Side-chain changes in a nanobody against prefoldin subunit alpha

The target is archaeal prefoldin subunit alpha: MANEEELNRLAAELQVQQSNGEAIRQQIQAMQSSLLEIGAAMNAVQNLKKVKGDTLVPLGAGVFLSCPKPDPERVVINIGANVMVQKKPEEAVKLLEERQKAIRDAISSAQQDLEQAVSAIDEIKKRANSIAAEEGRNVRPPKE

The starting nanobody, numbered sequentially along its chain, is: EVQLVESGGGLVQAGGSLRLSCVASGITVKHSFIAWYRQPPGNERDWVATIEIVSTNYADSVKGRFTVSRDNAKNTLYLQMNSLEPEDTATYYCWDFFLDIWGQGTLVTVSS

This is the structural model for those sequences.
């Protein structure tokens, strides 16, 4: 009776920690994708002055639109869904670098929280296995 | 399933205050950049405020009147709106930057 209640409590706690860990993993993946996009944008902005002629924009099926070379002194940044700002390339790169640092710090913080969730899961499993051993049940060893 | 759910909207007189809530599930607000937007009747969505990890930014029209905060234990983002004006009438939405997910909105009506 008391052991059954404790095992039920541990199972509920395990589910909460597993759900938390999964949410954090998904957020880290999204943040990492955002870092890659920002890096590509910074590279493109830094290379604007190297564009010498018309630029070809692919439309699909081997069809391209020919566009005039972009203005190397002006970029527009969407820093939120509706917030557009016009910046010089150097200022745009600096803003993007600041955003990358903020995202890297968020990833580091999320990785620490993920470690705590994994550790909590391991402790819950150890406590559940200890209770099962006390009841005389044969608990199969963990696979691999 | 990731969801954002706004609440706390309603009718308030000009000069009044209101606090909106954005409750998240499937993500942790602690690790996300979340923004408030609003859509006045018959108009497009306008940015209101953004909370990032270390900074908070506001549209000029709401600076000094609106404050964003978060409660990590409740997985909730708040928008405190003070000194409300009829021009603040809108449906208010929260939005997650990384996943591009919107809530369904909560209506705020400010009467003169």
């Amino acid at each position: 009776m008391a052991n059954e209640e404790e095992l039920n409590r541990l199972a509920a706690e395990l589910q909460v920690q597993q759900s938390n860990g999964e949410a954090i993993r998904q957020q880290i993946q999204a943040m990492q994708s955002s870092l890659l996009e920002i890096g590509a944008a910074m590279n493109a902005v830094q290379n604007l002055k190297k564009v010498k002629g018309d630029t070809l924009v692919p439309l699909g099926a081997g069809v391209f639109l020919s566009c005039p070379k972009p203005d190397p002194e002006r970029v527009v940044i969407n820093i939120g869904a509706n917030v557009m700002v016009q910046k010089k390339p150097e200022e745009a790169v600096k803003l993007l670098e600041e955003r990358q640092k903020a995202i890297r710090d968020a990833i580091s913080s999320a990785q620490q929280d993920l470690e705590q969730a994994v550790s909590a899961i391991d402790e819950i499993k150890k406590r559940a296995n200890s209770i099962a051993a006390e009841e005389g049940r044969n608990v199969r060893p963990p696979k691999e | 399933e990731v969801q954002l759910v706004e609440s706390g909207g309603g009718l308030v007189q000009a000069g009044g205050s209101l606090r909106l809530s954005c409750v998240a599930s499937g993500i942790t607000v602690k690790h996300s950049f979340i923004a408030w937007y609003r859509q006045p009747p018959g108009n497009e969505r306008d940015w209101v405020a953004t909370i990032e990890i270390v900074s908070t930014n506001y549209a000029d029209s709401v600076k000094g009147r609106f404050t964003v905060s978060r409660d990590n234990a409740k997985n909730t983002l708040y928008l405190q709106m003070n000194s409300l004006e009829p021009e603040d009438t809108a449906t208010y939405y929260c939005w997650d930057f990384f996943l591009d997910i919107w809530g369904q909105g909560t209506l705020v009506t400010v009467s003169s």

All structures and shifts in binding here come from computational assessment of predicted interfaces, not from measurement.

The first candidate carries His31Tyr and Glu52Ser, and its predicted affinity for the target drops sharply. In the parent sequence, His31 of CDR1 lies against the target's helical Ser109, Ala110 and Asp113 and hydrogen bonds to that aspartate, while Glu52 of CDR2 only grazes target Arg99. The variant cannot be placed reliably, so neither change can be singled out.

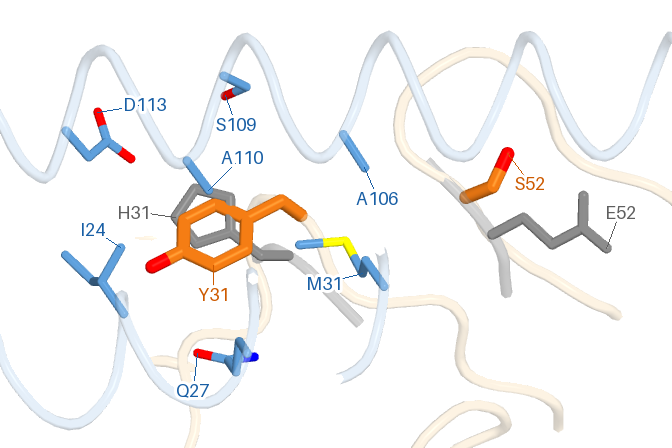
His31Tyr and Glu52Ser near target Ser109, Ala110 and Asp113, with old side chains gray, new ones orange and target residues blue. Each close-up shows one of several predicted models, with close polar atoms joined by dashes; some don't hold up in repeat predictions, and the text doesn't count them.

Engineered into the parent sequence, Ile27Leu and Leu99Gly loosen predicted binding. Ile27 in CDR1 rests on target Gln27, and Leu99 in CDR3 just reaches target Ala30. No dependable complex emerges, but leucine branches differently from isoleucine and glycine frees the backbone, so poorer fit or a floppier loop could be responsible.

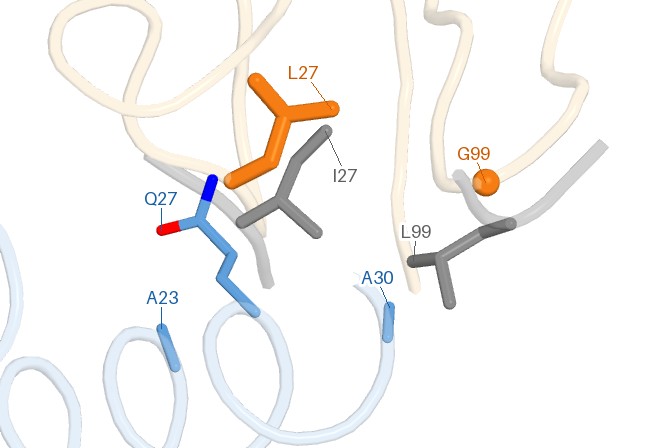
Ile27Leu and Leu99Gly beside target Ala23, Gln27 and Ala30.

The computed outcome of Ser32Asp with Phe33Leu, both in CDR1, is a large loss of binding. The parent's Phe33 covers target Ala102 and Ile103, and its Ser32 brushes target Gln27. The new contacts are uncertain, though leucine may cover that nonpolar patch less well, and aspartate would be costly to bury without a partner.

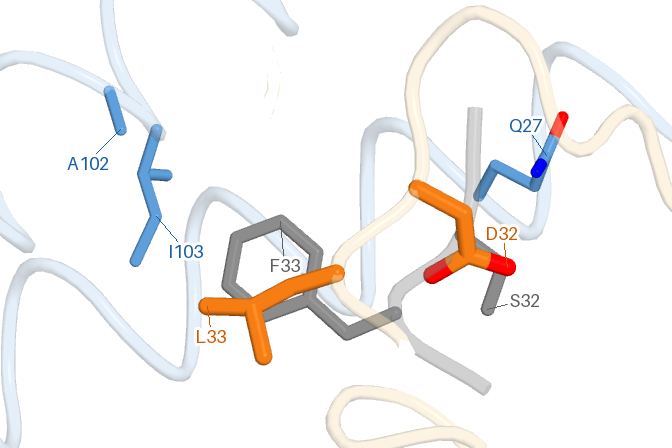
Ser32Asp and Phe33Leu with target Gln27, Ala102 and Ile103.

Phe97Leu and Phe98Leu are predicted to make the nanobody a much weaker binder. In CDR3, Phe98 spreads across target Ala30, Met31, Ser34 and Ile103, whereas Phe97 only skims target Ser34 and Arg99. The variant finds no convincing position; perhaps, with the other loops as they stand, losing both rings removes too much nonpolar surface.

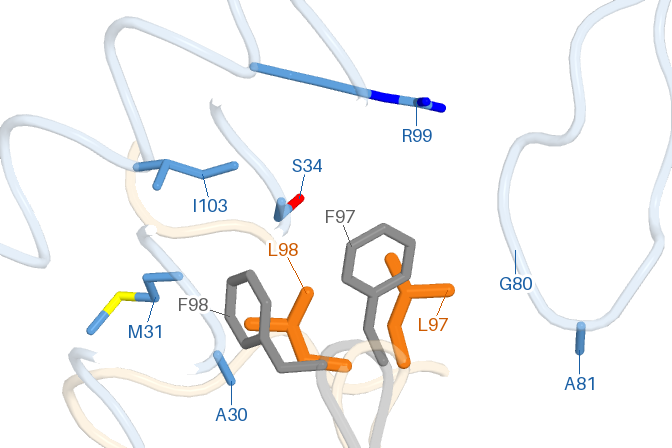
Phe97Leu and Phe98Leu among target Ala30, Met31, Ser34, Arg99 and Ile103.

With Thr28Asn, His31Ser and Ser32Ala in CDR1, modelled affinity falls steeply. The parent's Thr28 hydrogen bonds to target Gln27 through both backbone and side chain, with Ser32 close by. There is no reliable structure for the variant, but serine is probably too short to reproduce the histidine's contacts around target Asp113.

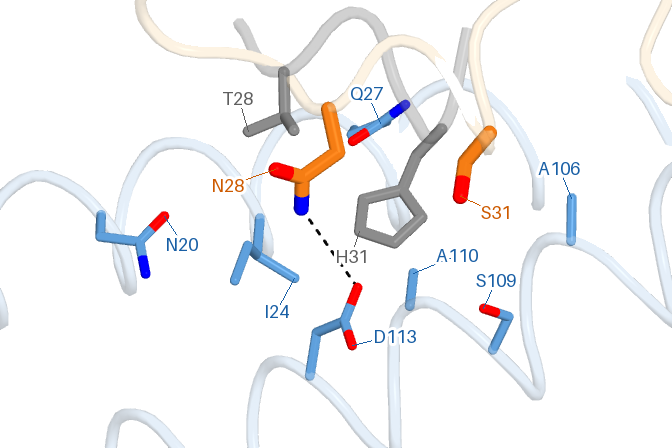
Thr28Asn and His31Ser near target Gln27, Ser109, Ala110 and Asp113.

Introducing Gly26Tyr and Lys30Asn into CDR1 greatly weakens predicted binding. The parent's Lys30 forms a salt bridge with target Asp113, which neutral asparagine cannot replace. Its Gly26 makes only glancing contact with target Ala23 and Gln26, and a ring there might strain the loop. Both explanations are tentative, since the variant's placement is unresolved.

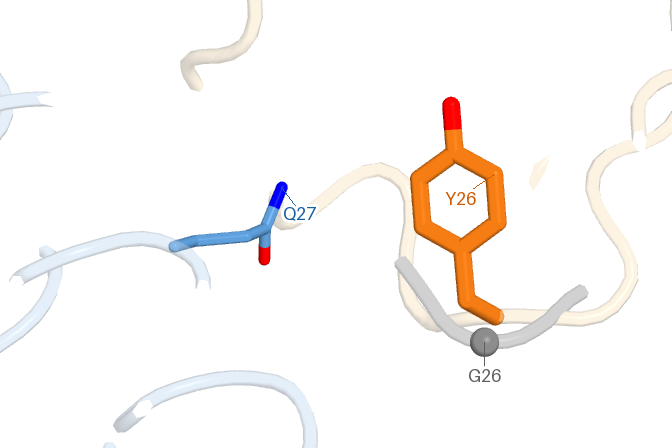
Gly26Tyr laid onto the parent's pose beside target Gln27.

For Thr28Asp, Phe97Leu and Leu99Ile, the expected result is a heavy loss of binding. Aspartate puts a charge where the threonine hydroxyl bonds to target Gln27, while the two CDR3 changes alter marginal contacts with target Ala30, Ser34 and Arg99. That makes the aspartate a plausible suspect, although no trustworthy complex is available to check it.

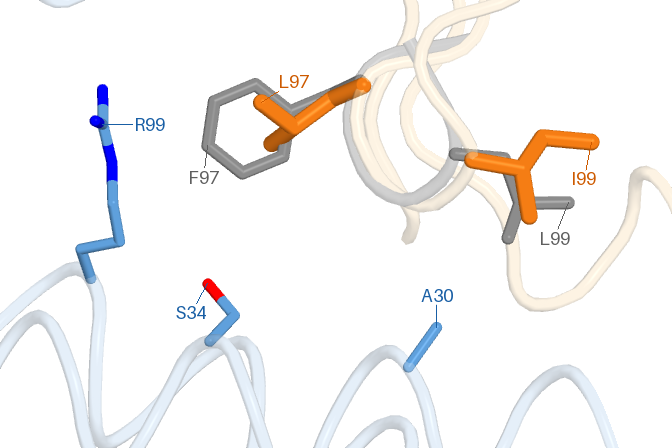
Phe97Leu and Leu99Ile laid onto the parent's pose near target Ala30, Ser34 and Arg99.

His31Asn with Glu52Tyr is expected to leave the nanobody far less able to bind. Asparagine can hydrogen bond but lacks the ring that lies on target Ser109 and Ala110, and tyrosine removes a negative charge near target Arg99. The binding geometry is again uncertain. Both candidates that replace Glu52 fare badly, but both also alter His31.

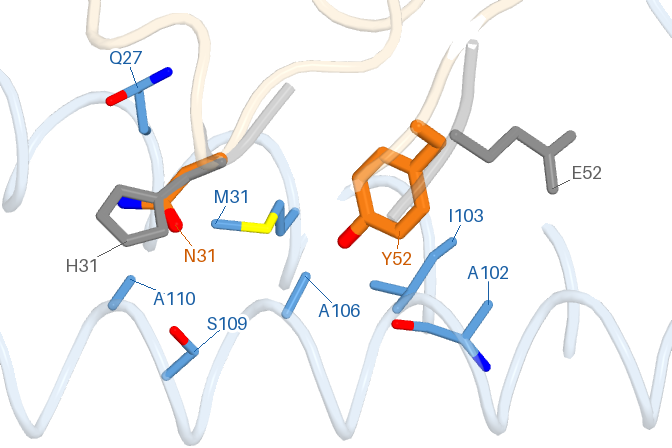
His31Asn and Glu52Tyr laid onto the parent's pose near target Ala102, Ile103, Ser109 and Ala110.

The candidate combining Gly26Phe, Lys30Asn and Phe98Trp has much lower computed affinity. It gives up the lysine that pairs with target Asp113 and again adds a ring at the start of CDR1, while tryptophan may crowd the surface around target Met31 and Ile103. These effects cannot be separated, and the variant has no well-defined position on the target.

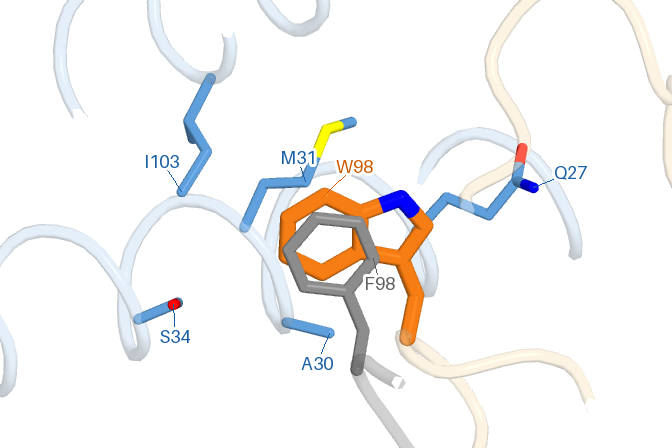
Phe98Trp against target Ala30, Met31, Ser34 and Ile103.

Built into the still unchanged parent sequence, His31Tyr and Phe98Leu tighten predicted binding. Tyr31 keeps the histidine's contacts with target Ser109, Ala110 and Asp113, including the hydrogen bond, and also reaches target Gln27. Leu98 retains only a light touch on target Met31 and Ser34. Elsewhere, the binder's Phe33, Trp95 and Phe97 pick up target Met31, Asn82 and Ala81, respectively, while its Thr28 loses the side-chain bond to target Gln27 and its Tyr37 and Trp102 lose their packing against target Ala81.

Each change has already appeared in a losing pair, so the accompanying changes seem to matter, and Glu52Ser becomes the likelier problem in the first candidate. His31Tyr and Phe98Leu are both carried forward.

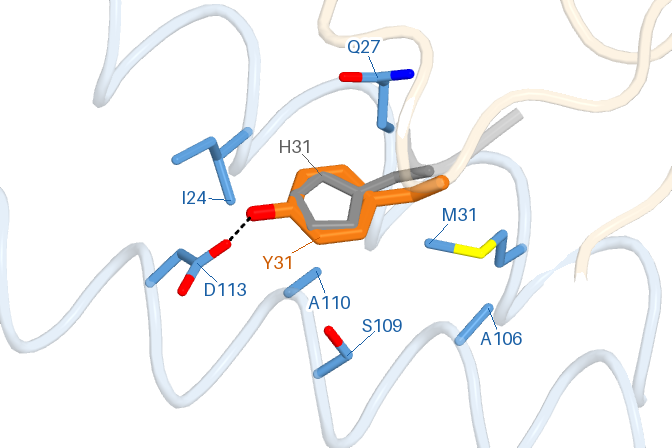
His31Tyr with target Gln27, Ser109, Ala110 and Asp113.

The modelled effect of Ile27Leu and Phe33Ala is a large loss of binding relative to this new parent. Its Ile27 lies on target Gln27 and its Phe33 on target Met31 and Ile103, a hydrophobic pair that alanine is unlikely to span. The variant cannot be positioned with confidence, and Ile27Leu has featured in a loss before, so either change may contribute.

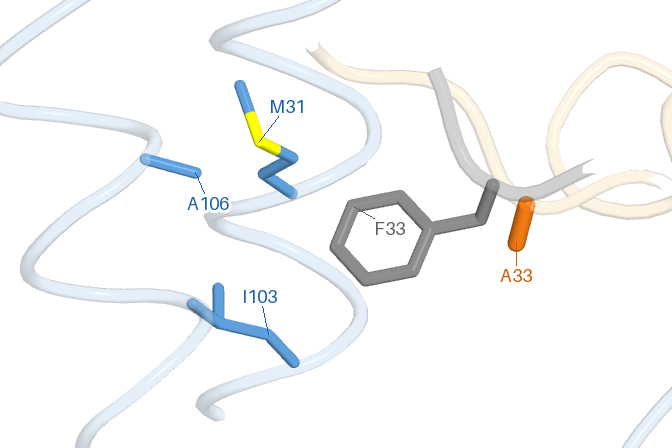
Phe33Ala facing target Met31, Ile103 and Ala106.

Ile53Val and Val54Asn, in CDR2, are predicted to make the nanobody a stronger binder. Val53 sits on target Ala106 as isoleucine does, and the faint contact of binder position 54 moves from target Ala102 to Asp105, a reasonable neighbor for a polar amide. The binder's Tyr31 gains contact with target Ala106 but loses its hydrogen bond to Asp113. These small differences do not clearly explain the gain. Both changes join the parent sequence.

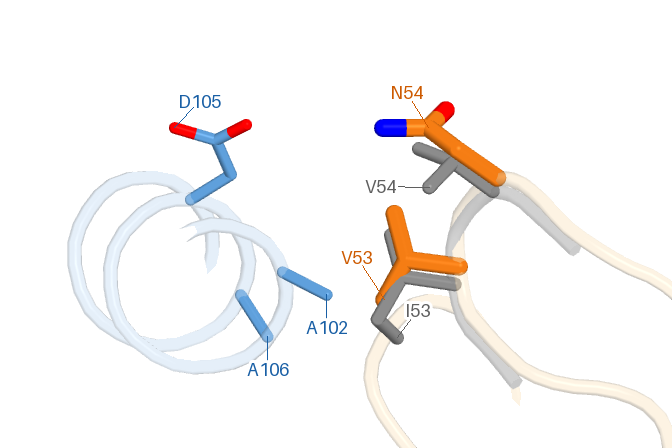
Ile53Val and Val54Asn beside target Ala102, Asp105 and Ala106.

With Thr28Leu, Phe97Leu and Leu99Phe, predicted affinity increases. The parent's Thr28 now bonds to target Gln27 only through the backbone; leucine preserves that bond and adds nonpolar contact with target Ala23 and Ile24. Binder position 97 leaves target Gly80 and Ala81 to lie against Arg99, and Phe99 remains peripheral, near target Ala30.

The nanobody also shifts on the target. Its Tyr31 regains the hydrogen bond to target Asp113, and framework Tyr37 bonds to the backbone of target Ile79 and meets Gly80. In exchange, binder Ile27 and Tyr31 draw away from target Gln27, and Tyr31 from target Ala106. The new Leu28 packing is an attractive explanation, but it is not tested alone. All three changes are kept.

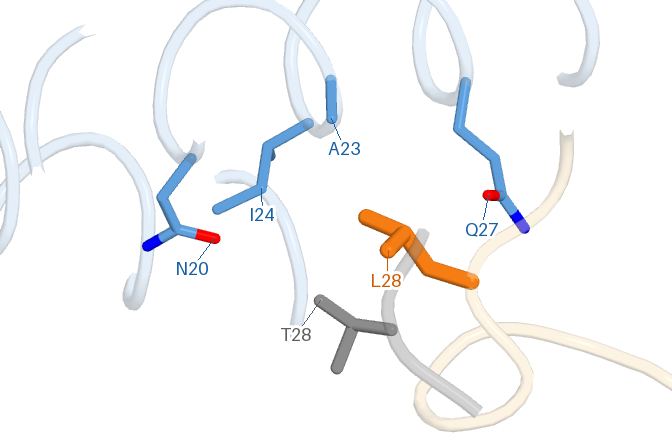
Thr28Leu with target Asn20, Ala23, Ile24 and Gln27.

Placed in that parent sequence, Ser32Ala and Leu98Phe weaken computed binding. Alanine removes the hydroxyl with which Ser32 now hydrogen bonds to target Gln27. The restored Phe98 extends the leucine's contacts with target Ala30 and Met31 to Ser34 and Ile103, and the binder's Ile27 and Phe33 also gain packing. However, its Leu28 loses target Ala23, and its Tyr37 loses target Gly80 and the bond to Ile79. The added packing apparently does not repay these losses, and the parent stays.

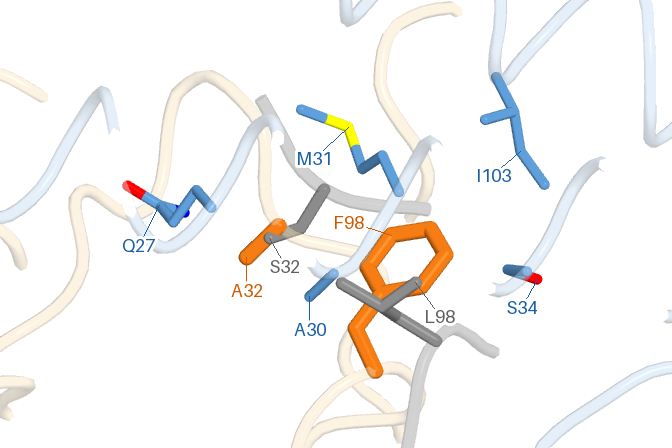
Ser32Ala and Leu98Phe near target Gln27, Ala30, Met31, Ser34 and Ile103.

The predicted outcome of Val53Phe and Asn54Tyr is a severe loss of binding. Locally, the CDR2 rings add contact: Phe53 spreads from target Ala106 to Asp105 and Ser109, and Tyr54 lies on target Ala102 and hydrogen bonds to Asp105, which asparagine scarcely reaches. Binder Ile27 and Phe33 gain packing too. Yet Leu28 slips off target Ala23, and framework Arg45 loses both target Val83 and its bond to the backbone of target Ala81. The extra bulk may lever the nanobody away from those anchors. Neither change is kept.

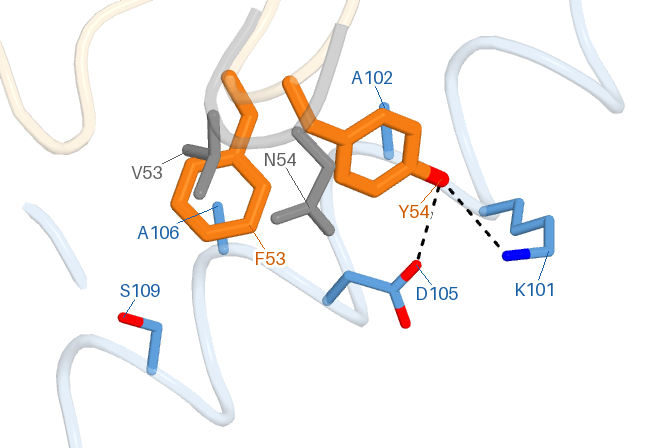
Val53Phe and Asn54Tyr along target Ala102, Asp105, Ala106 and Ser109.

The best design therefore carries Thr28Leu, His31Tyr, Ile53Val, Val54Asn, Phe97Leu, Phe98Leu and Leu99Phe. Its interface is modelled with confidence, and it is predicted to bind far better than the starting nanobody.

Its sequence is: EVQLVESGGGLVQAGGSLRLSCVASGILVKYSFIAWYRQPPGNERDWVATIEVNSTNYADSVKGRFTVSRDNAKNTLYLQMNSLEPEDTATYYCWDLLFDIWGQGTLVTVSS

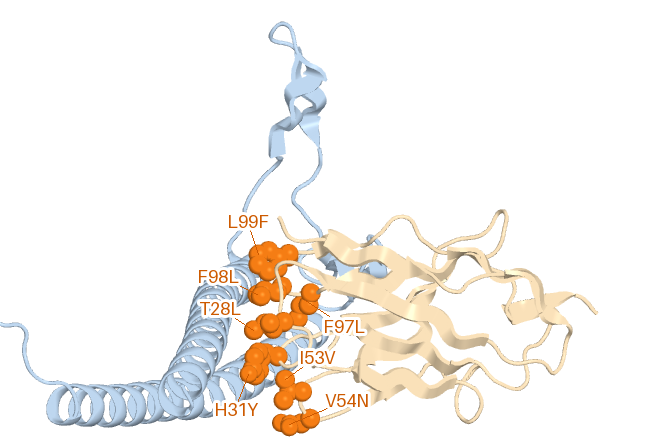
The whole final complex, with the target pale blue, the binder pale orange and side chains that differ from the start as orange spheres.

Against this target, the predictions favor a binder that holds both the helices and the strand and loop segment from Ile79 to Val83. In CDR1, that means an aliphatic Leu28 on target Ala23 and Ile24, a small hydroxyl at Ser32 for target Gln27, and a positive Lys30 and hydrogen-bonding aromatic Tyr31 for target Asp113. Moderate nonpolar side chains suit the other loops in combination: Val53 on target Ala106, Leu97 on target Arg99, and Leu98 on target Ala30 and Met31. The binder's Tyr37 and Arg45 hydrogen bond to the backbone of the target's strand and loop, while its Trp95 and Trp102 supply broad rings there, although none of these four is varied.

The predictions disfavor candidates that remove the binder's charges at Lys30 or Glu52, put aspartate at its positions 28 or 32, shrink Phe33, or place rings at both 53 and 54. Because the changes all come in groups, these preferences apply to combinations, and added local contact appears unhelpful when it costs the framework its hydrogen bonds to the target backbone.